# Designing a minibinder for the LIN1550 protein

The target is the LIN1550 protein from Campylobacterales.

Target sequence: MTGISTKGIYGLGALYYLTLNLHKPSIQISEISQNTNIPQNYLEQILANLKKAGFLKSIRGPKGGYALAMPPEQIIVYDILEALEGGLCAIECRTDIEALKLFWEDAGSKVRQIFSLSLKDLLRYEEMIQRGNMYFI

Starting binder sequence: SSELAEEIRRLAREGDIDRAMELFERYARRSGIEDVIRLLWEIAMGLPPSDNAFEFMERVRELLSQ

The predicted pose of the binder on its target:
């Protein structure tokens, strides 16, 4: 039990890639894997969890794939991380110091506020940065 | 990187919030969103609660939620 693992960041990245590509009705896992640099077998597990959590849906058929199940303004970063990390409420238990556990319950509320950003908020921020500079990743 | 996260944590602990934000924003301007969120998490998880820590976190939230 710790903070953000690779799984949480990968899940965020996968959903964000779908957000960048809303013009496509669905995106195949191989495209997501290639553009996020997430190994496909691991990505399969992540997408299954995100589907179970209600963030995305699968579309069957030869041109099937994945799509967001709800508008990006309704998909909150904190909720993504909580779904994949098995309890971000565990952030309140990261310290080994008993007194700090009580403080981390309150500080965990502040961390929740920082991560109460939607995927649309992140898209807007990145677009703002790109207007100021050419974005090259 | 963990090295950048530690420097930002140090500055925030010392109350040099303007400098901590300068380093964070510089990284954020040249990095993808995933890397920015990862850095933010690394900072938050190693930064004990304090008035200075909360001030830094609020400044970051304002930056990202425009």
């Amino acid at each position: 039990m710790t903070g953000i693992s690779t799984k949480g960041i990968y899940g965020l990245g996968a959903l964000y890639y779908l957000t960048l590509n809303l013009h496509k009705p669905s995106i195949q896992i191989s495209e997501i894997s290639q553009n996020t640099n997430i190994p496909q077998n691991y990505l399969e597990q992540i997408l299954a969890n995100l589907k179970k959590a209600g963030f995305l849906k699968s579309i069957r058929g030869p041109k099937g794939g994945y799509a967001l199940a709800m508008p990006p303004e309704q998909i909150i970063v904190y909720d993504i991380l909580e779904a994949l990390e098995g309890g971000l409420c565990a952030i309140e238990c990261r310290t080994d110091i008993e007194a700090l556990k009580l403080f981390w319950e309150d500080a965990g509320s502040k961390v929740r506020q920082i991560f109460s950003l939607s995927l649309k908020d992140l898209l807007r921020y990145e677009e703002m940065i790109q207007r100021g500079n050419m974005y090259f990743i | 990187s963990s090295e950048l996260a530690e420097e930002i944590r140090r500055l925030a602990r010392e109350g040099d919030i303007d400098r901590a934000m300068e380093l964070f924003e510089r990284y954020a301007r040249r990095s993808g969103i995933e890397d920015v969120i990862r850095l933010l998490w690394e900072i938050a998880m190693g930064l004990p609660p304090s008035d200075n820590a909360f001030e830094f976190m609020e400044r970051v939230r304002e930056l990202l939620s425009q």

All structures and binding effects described here are computed, and confirming them would take experiments.

## Helix 3 and its neighbour, helix 4

Q: What does Trp41→Phe, in helix 3 of the starting binder, do?

A: It is predicted to impair binding. Trp41 lies against target Gly3, Ile4, Leu88, Ile91 and Phe115, while the Phe variant cannot be placed reliably on the target. The smaller ring probably fails to span this broad nonpolar patch. The starting design remains the current lead.

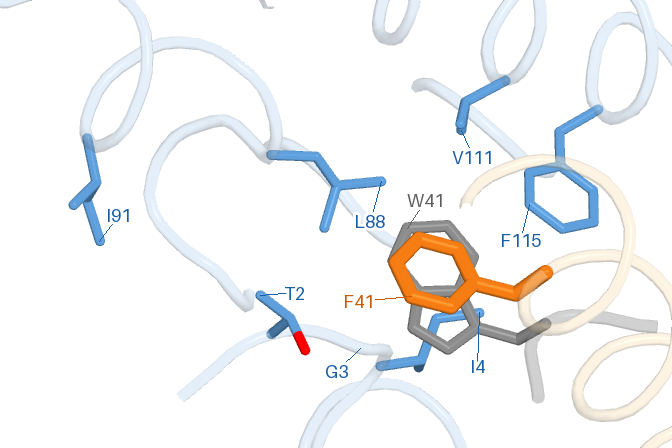
Binder Trp41→Phe near target Gly3, Ile4, Leu88, Ile91 and Phe115, with the old side chain gray, the new one orange and target residues blue. Only one of the repeated predictions is pictured each time, with dashes for its possible hydrogen bonds; the description keeps to bonds found in a majority of the models.

Q: One turn along the same helix, how does Met45→Ile fare?

A: Predicted binding is about the same, so Met stays. Met45 rests on target Ile91, whereas Ile only grazes target Thr2, Gly3 and Leu100. Binder Ile33 also loses its contact with target Glu126, at no evident net cost.

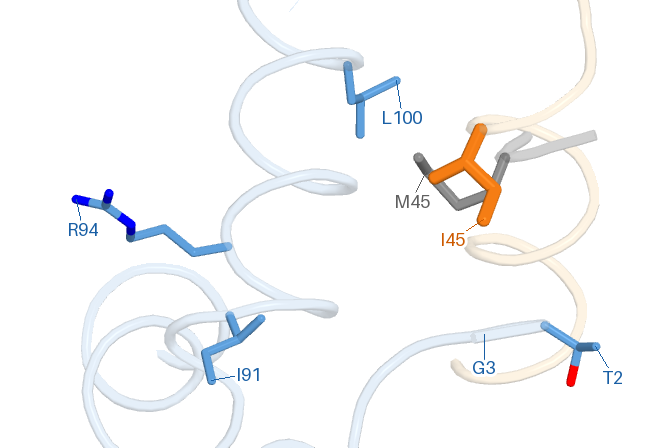
Met45→Ile with target Thr2, Gly3, Ile91 and Leu100.

Q: What happens when Glu42→Asn in helix 3 is paired with Met57→Val in helix 4?

A: The pair gives a predicted gain, and this variant becomes the current lead. Binder residue 42 has no lasting target contact in either form. Met57 meets only target Ile114, while Val also meets Lys110 and Gln113.

The binder shifts as well: its Arg29 backbone hydrogen-bonds to target Asn133, its Met45 gains target Trp104 and Ala107, and its Phe54 leaves target Lys110. The compact Val may let helix 4 settle differently, but neither mutation is tested alone, so the credit cannot be assigned.

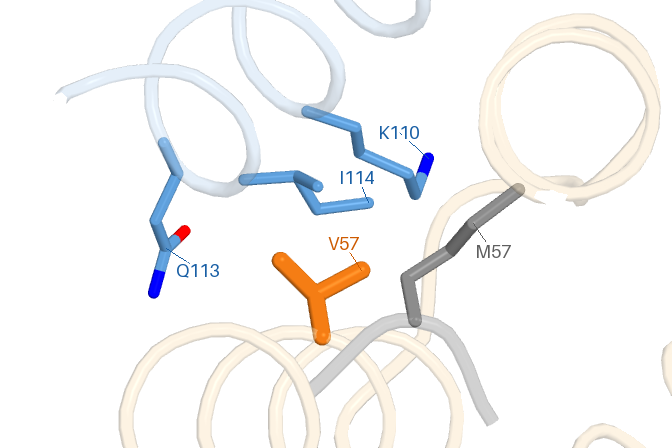
Met57→Val with target Lys110, Gln113 and Ile114.

## Helix 4 and the binder's tail

Q: How does the current lead respond to Glu58→His in helix 4 together with Gln66→Phe in the tail?

A: The predicted effect is negative, and both are dropped. Glu58 hydrogen-bonds to target Gln113, and Gln66 leans on target Met128. The variant has no dependable bound structure, so the loss could come from disturbing either interaction or both.

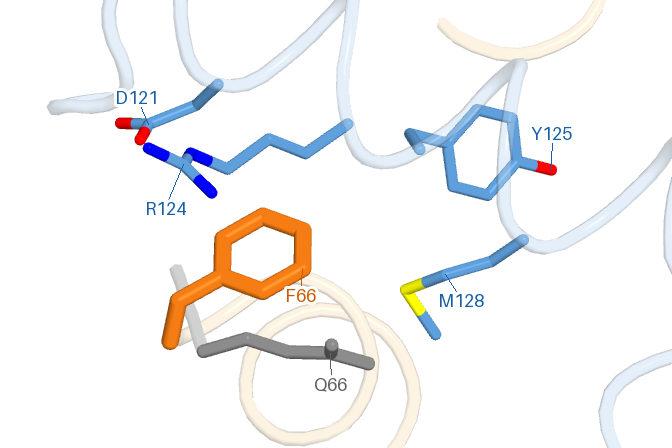
Gln66→Phe with target Asp121, Arg124, Tyr125 and Met128.

Q: What follows from Arg61→Gln in helix 4?

A: This variant is predicted to bind better and takes over as the current lead. Both Arg and Gln lie against target Gln113. The new contacts appear elsewhere: binder Trp41 hydrogen-bonds to the backbone of target Thr2, and binder Val60 meets target Ile114. A shorter, neutral side chain may allow the binder to sit more snugly.

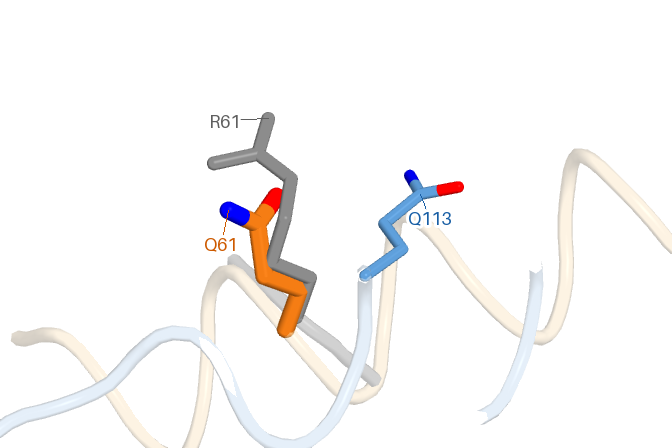
Arg61→Gln beside target Gln113.

Q: Near the end of helix 4, what is the effect of Leu63→Phe?

A: A large predicted loss, so Leu stays. Leu63 sits against target Tyr125, and with Phe no convincing complex emerges. Aromatic rings can stack favorably, but that takes room and a suitable angle, which this site may not offer.

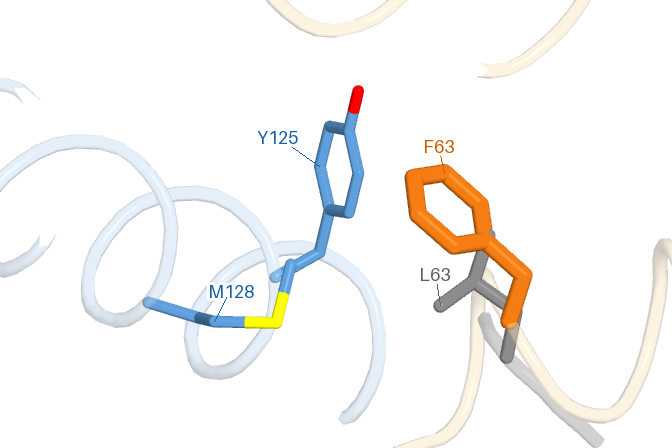
Leu63→Phe with target Tyr125 and Met128.

## The target-facing side of helix 3

Q: How does Ile37→Phe, in helix 3, change the prediction?

A: It is predicted to impair binding severely and is discarded. Ile37 nestles among target Ile9, Leu12 and Phe115, whereas the variant's position on the target is uncertain. Both side chains are hydrophobic, which suggests that size and shape make the difference.

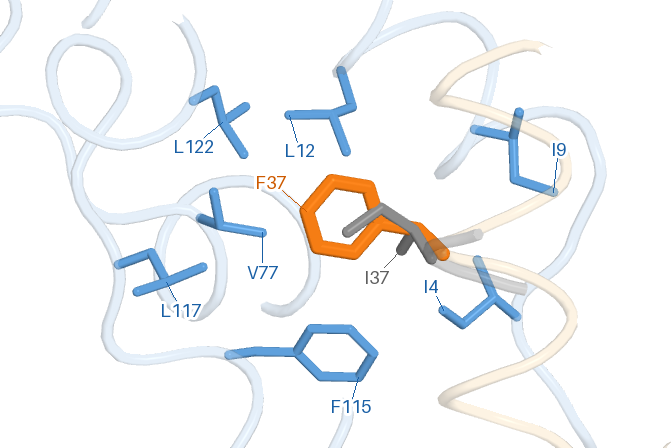
Ile37→Phe among target Ile9, Leu12, Phe115 and Leu122.

Q: What comes of combining Ile33→Val in helix 3 with Gln61→Ile in helix 4?

A: The variant is predicted to bind far worse, and neither mutation is kept. Ile33 contacts target Tyr16, Leu122 and Tyr125, and Gln61 contacts target Gln113. Their replacements cannot be modelled with confidence. Val may fall short of the nonpolar patch, or Ile may suit a polar neighbour poorly, but the paired change cannot distinguish these explanations.

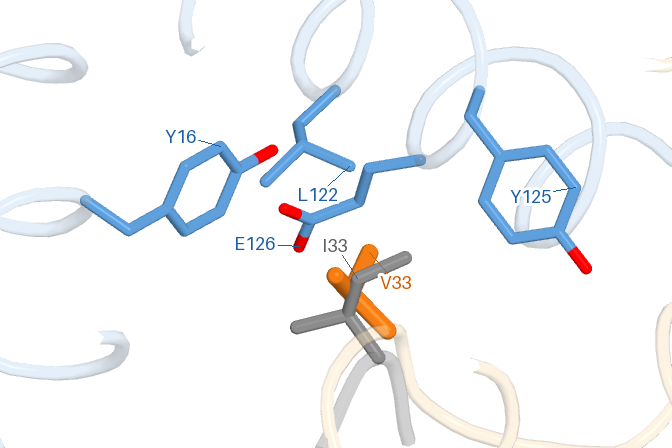
Ile33→Val with target Tyr16, Leu122, Tyr125 and Glu126.

Q: What does Trp41→Phe do now that the binder carries Asn42, Val57 and Gln61?

A: The predicted effect is strongly negative, and Trp is retained. Trp41 now touches target Gly3, Ile4, Leu81, Leu88, Val111 and Phe115, besides hydrogen-bonding to the Thr2 backbone. The variant again lacks a reliable placement. Phe has less surface and no ring NH to donate, so it probably sacrifices both packing and the hydrogen bond.

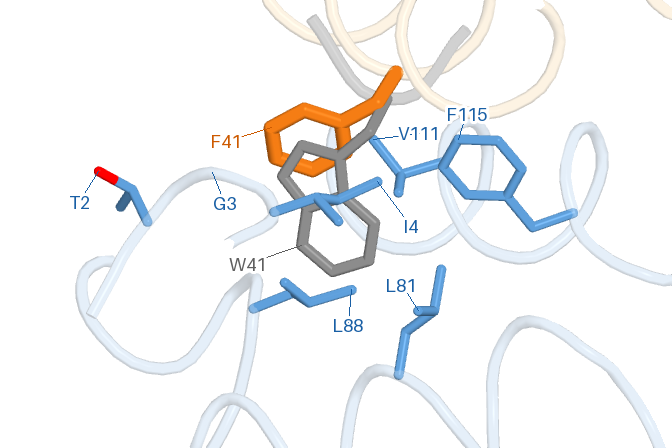
Trp41→Phe with target Thr2, Ile4, Leu81, Val111 and Phe115.

Q: And what does Met45→Ile do in this same background?

A: Here it is predicted to improve binding, and it joins the current lead. Met45 lies against target Trp104, Ala107 and Val111. Ile keeps Trp104 and Val111 and exchanges Ala107 for target Thr2 and Leu88. The binder's earlier shift may have brought this position into a space that suits a branched side chain. A mutation that is neutral in one design can matter in another.

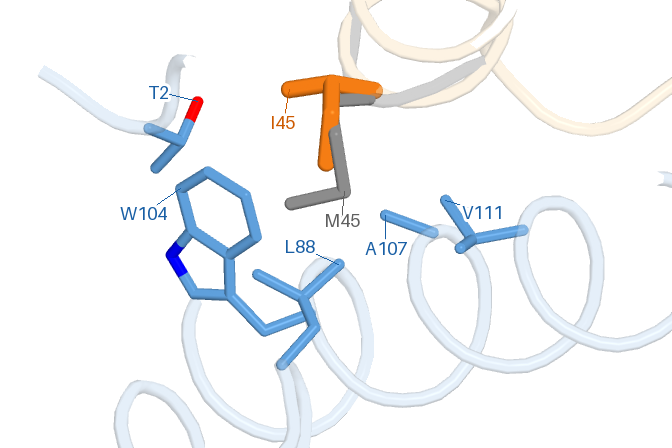
Met45→Ile with target Thr2, Leu88, Trp104, Ala107 and Val111.

## Contacts along helices 3 and 4

Q: With Ile45 in the binder, how does Leu63→Phe in helix 4 fare?

A: It again brings a large predicted loss and is set aside. Leu63 still rests on target Tyr125, and the Phe variant finds no well-defined binding position. The change in helix 3 apparently does nothing to accommodate a ring here.

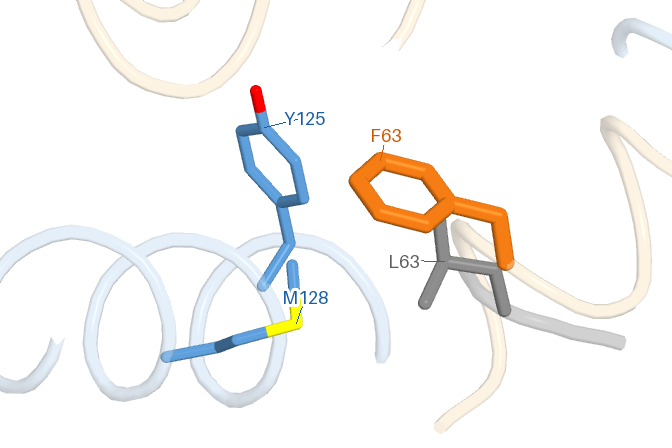
Leu63→Phe beside target Tyr125 and Met128.

Q: What about Ile37→Phe in helix 3 of that same current lead?

A: This variant is predicted to bind much worse, so Ile stays. Ile37 still contacts target Ile9, Leu12 and Phe115, while Phe yields no trustworthy arrangement. The repeat supports the inference that this cluster prefers the smaller, branched shape.

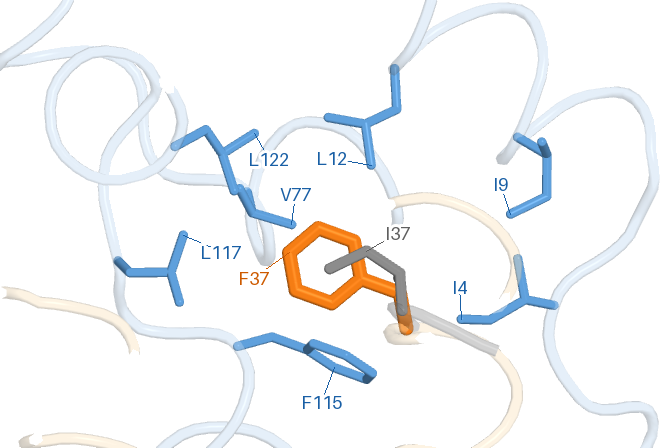
Ile37→Phe with target Ile4, Ile9, Leu12 and Phe115.

Q: At the end of helix 4, what results from Ser65→Glu?

A: The mutation is predicted to impair binding greatly and is not kept. Ser65 only brushes target Ser116, Leu117 and Asp121, and the Glu variant's contacts cannot be established. A longer, negatively charged side chain might crowd this spot or repel Asp121. Even a lightly engaged position can have little freedom.

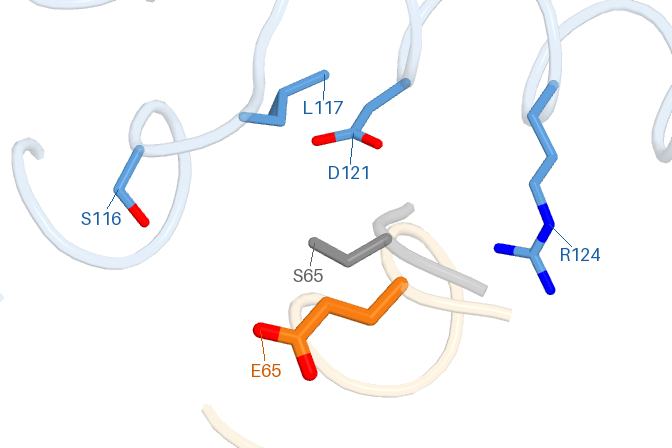
Ser65→Glu with target Ser116, Leu117, Asp121 and Arg124.

## Around and within the hydrophobic interface

Q: What does Leu4→Ile do in the binder's helix 1?

A: The predicted effect is positive, making this variant the current lead. Neither side chain holds a steady contact with the target, so the contacts do not explain the gain. An effect on the binder's own helix packing is possible.

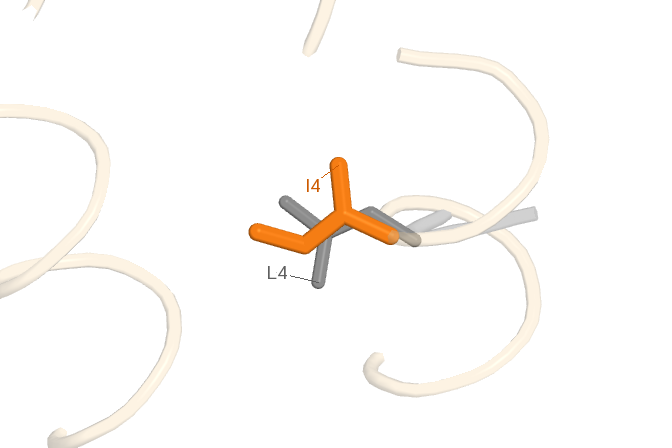
Leu4→Ile, with no target residue close enough to draw.

Q: Back in helix 4, how does Leu64→Val compare?

A: It produces a large predicted loss, and Leu remains. Leu64 reaches target Leu117 and Tyr125, but the Val variant has no credible modelled fit. Val is shorter and less favorable in helices, so it may leave a gap or loosen the helix end.

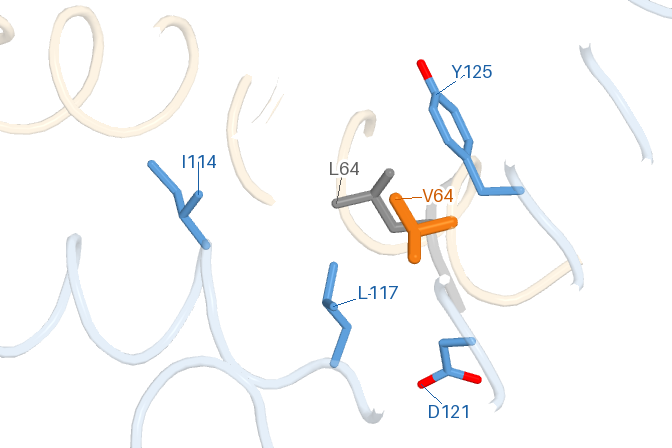
Leu64→Val with target Ile114, Leu117, Asp121 and Tyr125.

Q: With Ile4 in the binder, what is the outcome of Ile37→Phe?

A: The variant is predicted to bind worse and is dropped, though this time its contacts can be read. Phe keeps target Leu12 and Phe115 but trades Ile9 for Leu122. Binder Arg38 also loses target Ile9, while gaining a hydrogen bond to the backbone of target Ile4.

Farther away, the hydrogen bond between the binder's Arg29 backbone and target Asn133 disappears, and binder Ala44 parts from target Val111. The ring seems to fit only at the expense of other contacts.

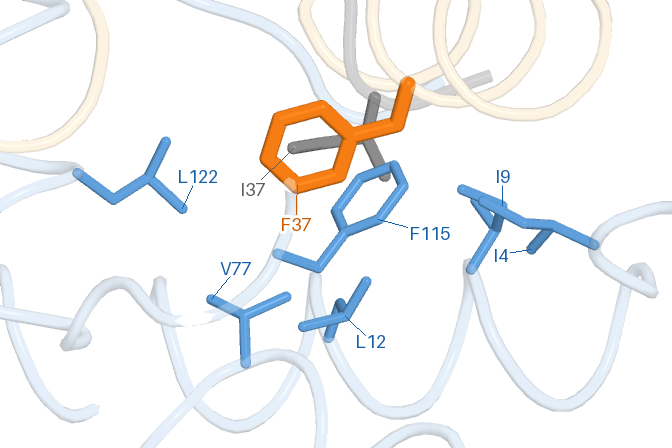
Ile37→Phe amid target Ile4, Ile9, Leu12, Phe115 and Leu122.

Q: In the binder loop leading into helix 3, what does Ser31→Asn do?

A: The predicted effect is roughly neutral, and the current lead keeps Ser. Neither residue engages the target consistently, so exchanging one small polar side chain for another plausibly matters little.

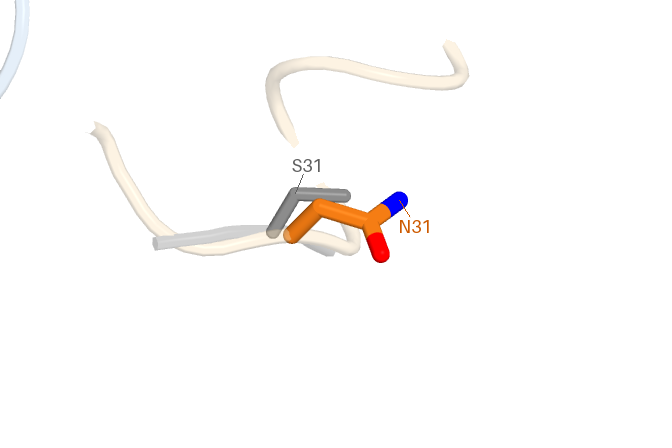
Ser31→Asn, with no target residue near enough to show.

Q: How does the charge reversal Arg13→Glu in helix 1 affect the binder?

A: It gives a predicted gain and is carried forward. Neither Arg nor Glu makes a persistent target contact, so the interface offers no direct explanation. The binder's overall charge or internal electrostatics may play a part.

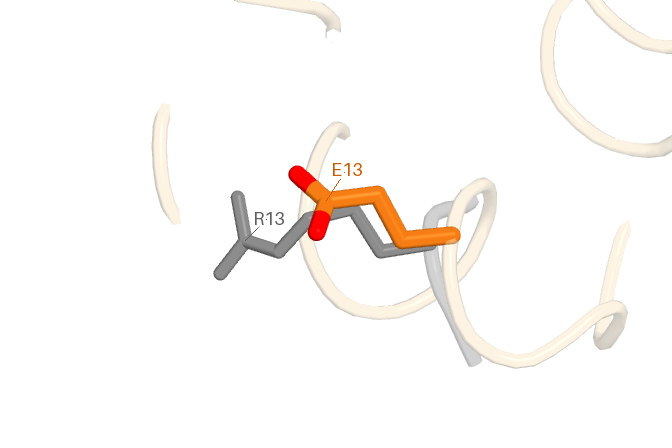
Arg13→Glu, with no target residue in drawing range.

## The whole interface

The best design carries Leu4→Ile, Arg13→Glu, Glu42→Asn, Met45→Ile, Met57→Val and Arg61→Gln. It is predicted to bind far better than the starting design, and its interface is modelled with confidence.

Final binder sequence: SSEIAEEIRRLAEEGDIDRAMELFERYARRSGIEDVIRLLWNIAIGLPPSDNAFEFVERVQELLSQ

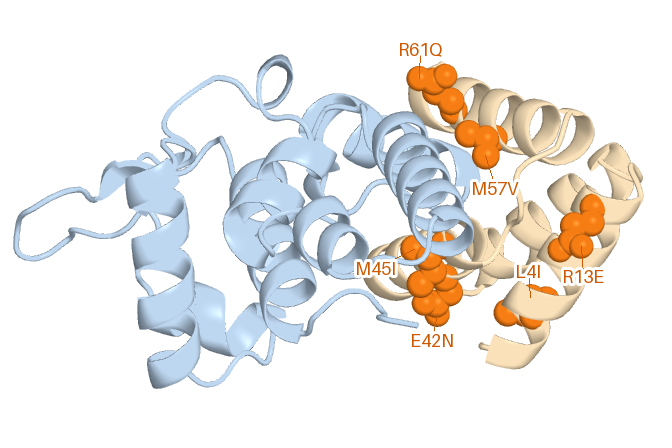
The final complex, with the target pale blue, the binder pale orange and side chains that differ from the start as orange spheres.

The predictions favor a closely fitted hydrophobic face on binder helices 3 and 4. On helix 3, they favor Trp at 41, whose broad ring covers target Gly3, Ile4, Leu81, Val111 and Phe115 and can hydrogen-bond to the Thr2 backbone. Branched Ile suits position 37, against target Ile9, Leu12 and Phe115. Binder Ile33 covers target Tyr16 and Leu122, though it is never varied alone. Ile at 45, which ends up against target Met1 and Thr2, helps only after other mutations are in place.

On helix 4, the predictions favor Leu at 63 and 64, against target Tyr125, and neutral, polar Gln at 61, which hydrogen-bonds to target Gln113 in the final model. Compact Val at 57, beside target Ile114, is supported only together with binder Asn42. Binder Ile4 and Glu13 help for reasons the contacts do not reveal.

The changes to avoid in the binder are a smaller ring at 41, Phe at 37 or 63, a shorter side chain such as Val at 64, and Glu at 65 near target Asp121. The pairings of His58 with Phe66 and Val33 with Ile61 are also disfavored. Across this surface, predicted binding appears to depend on side chains having the size and shape to fit, as well as being hydrophobic.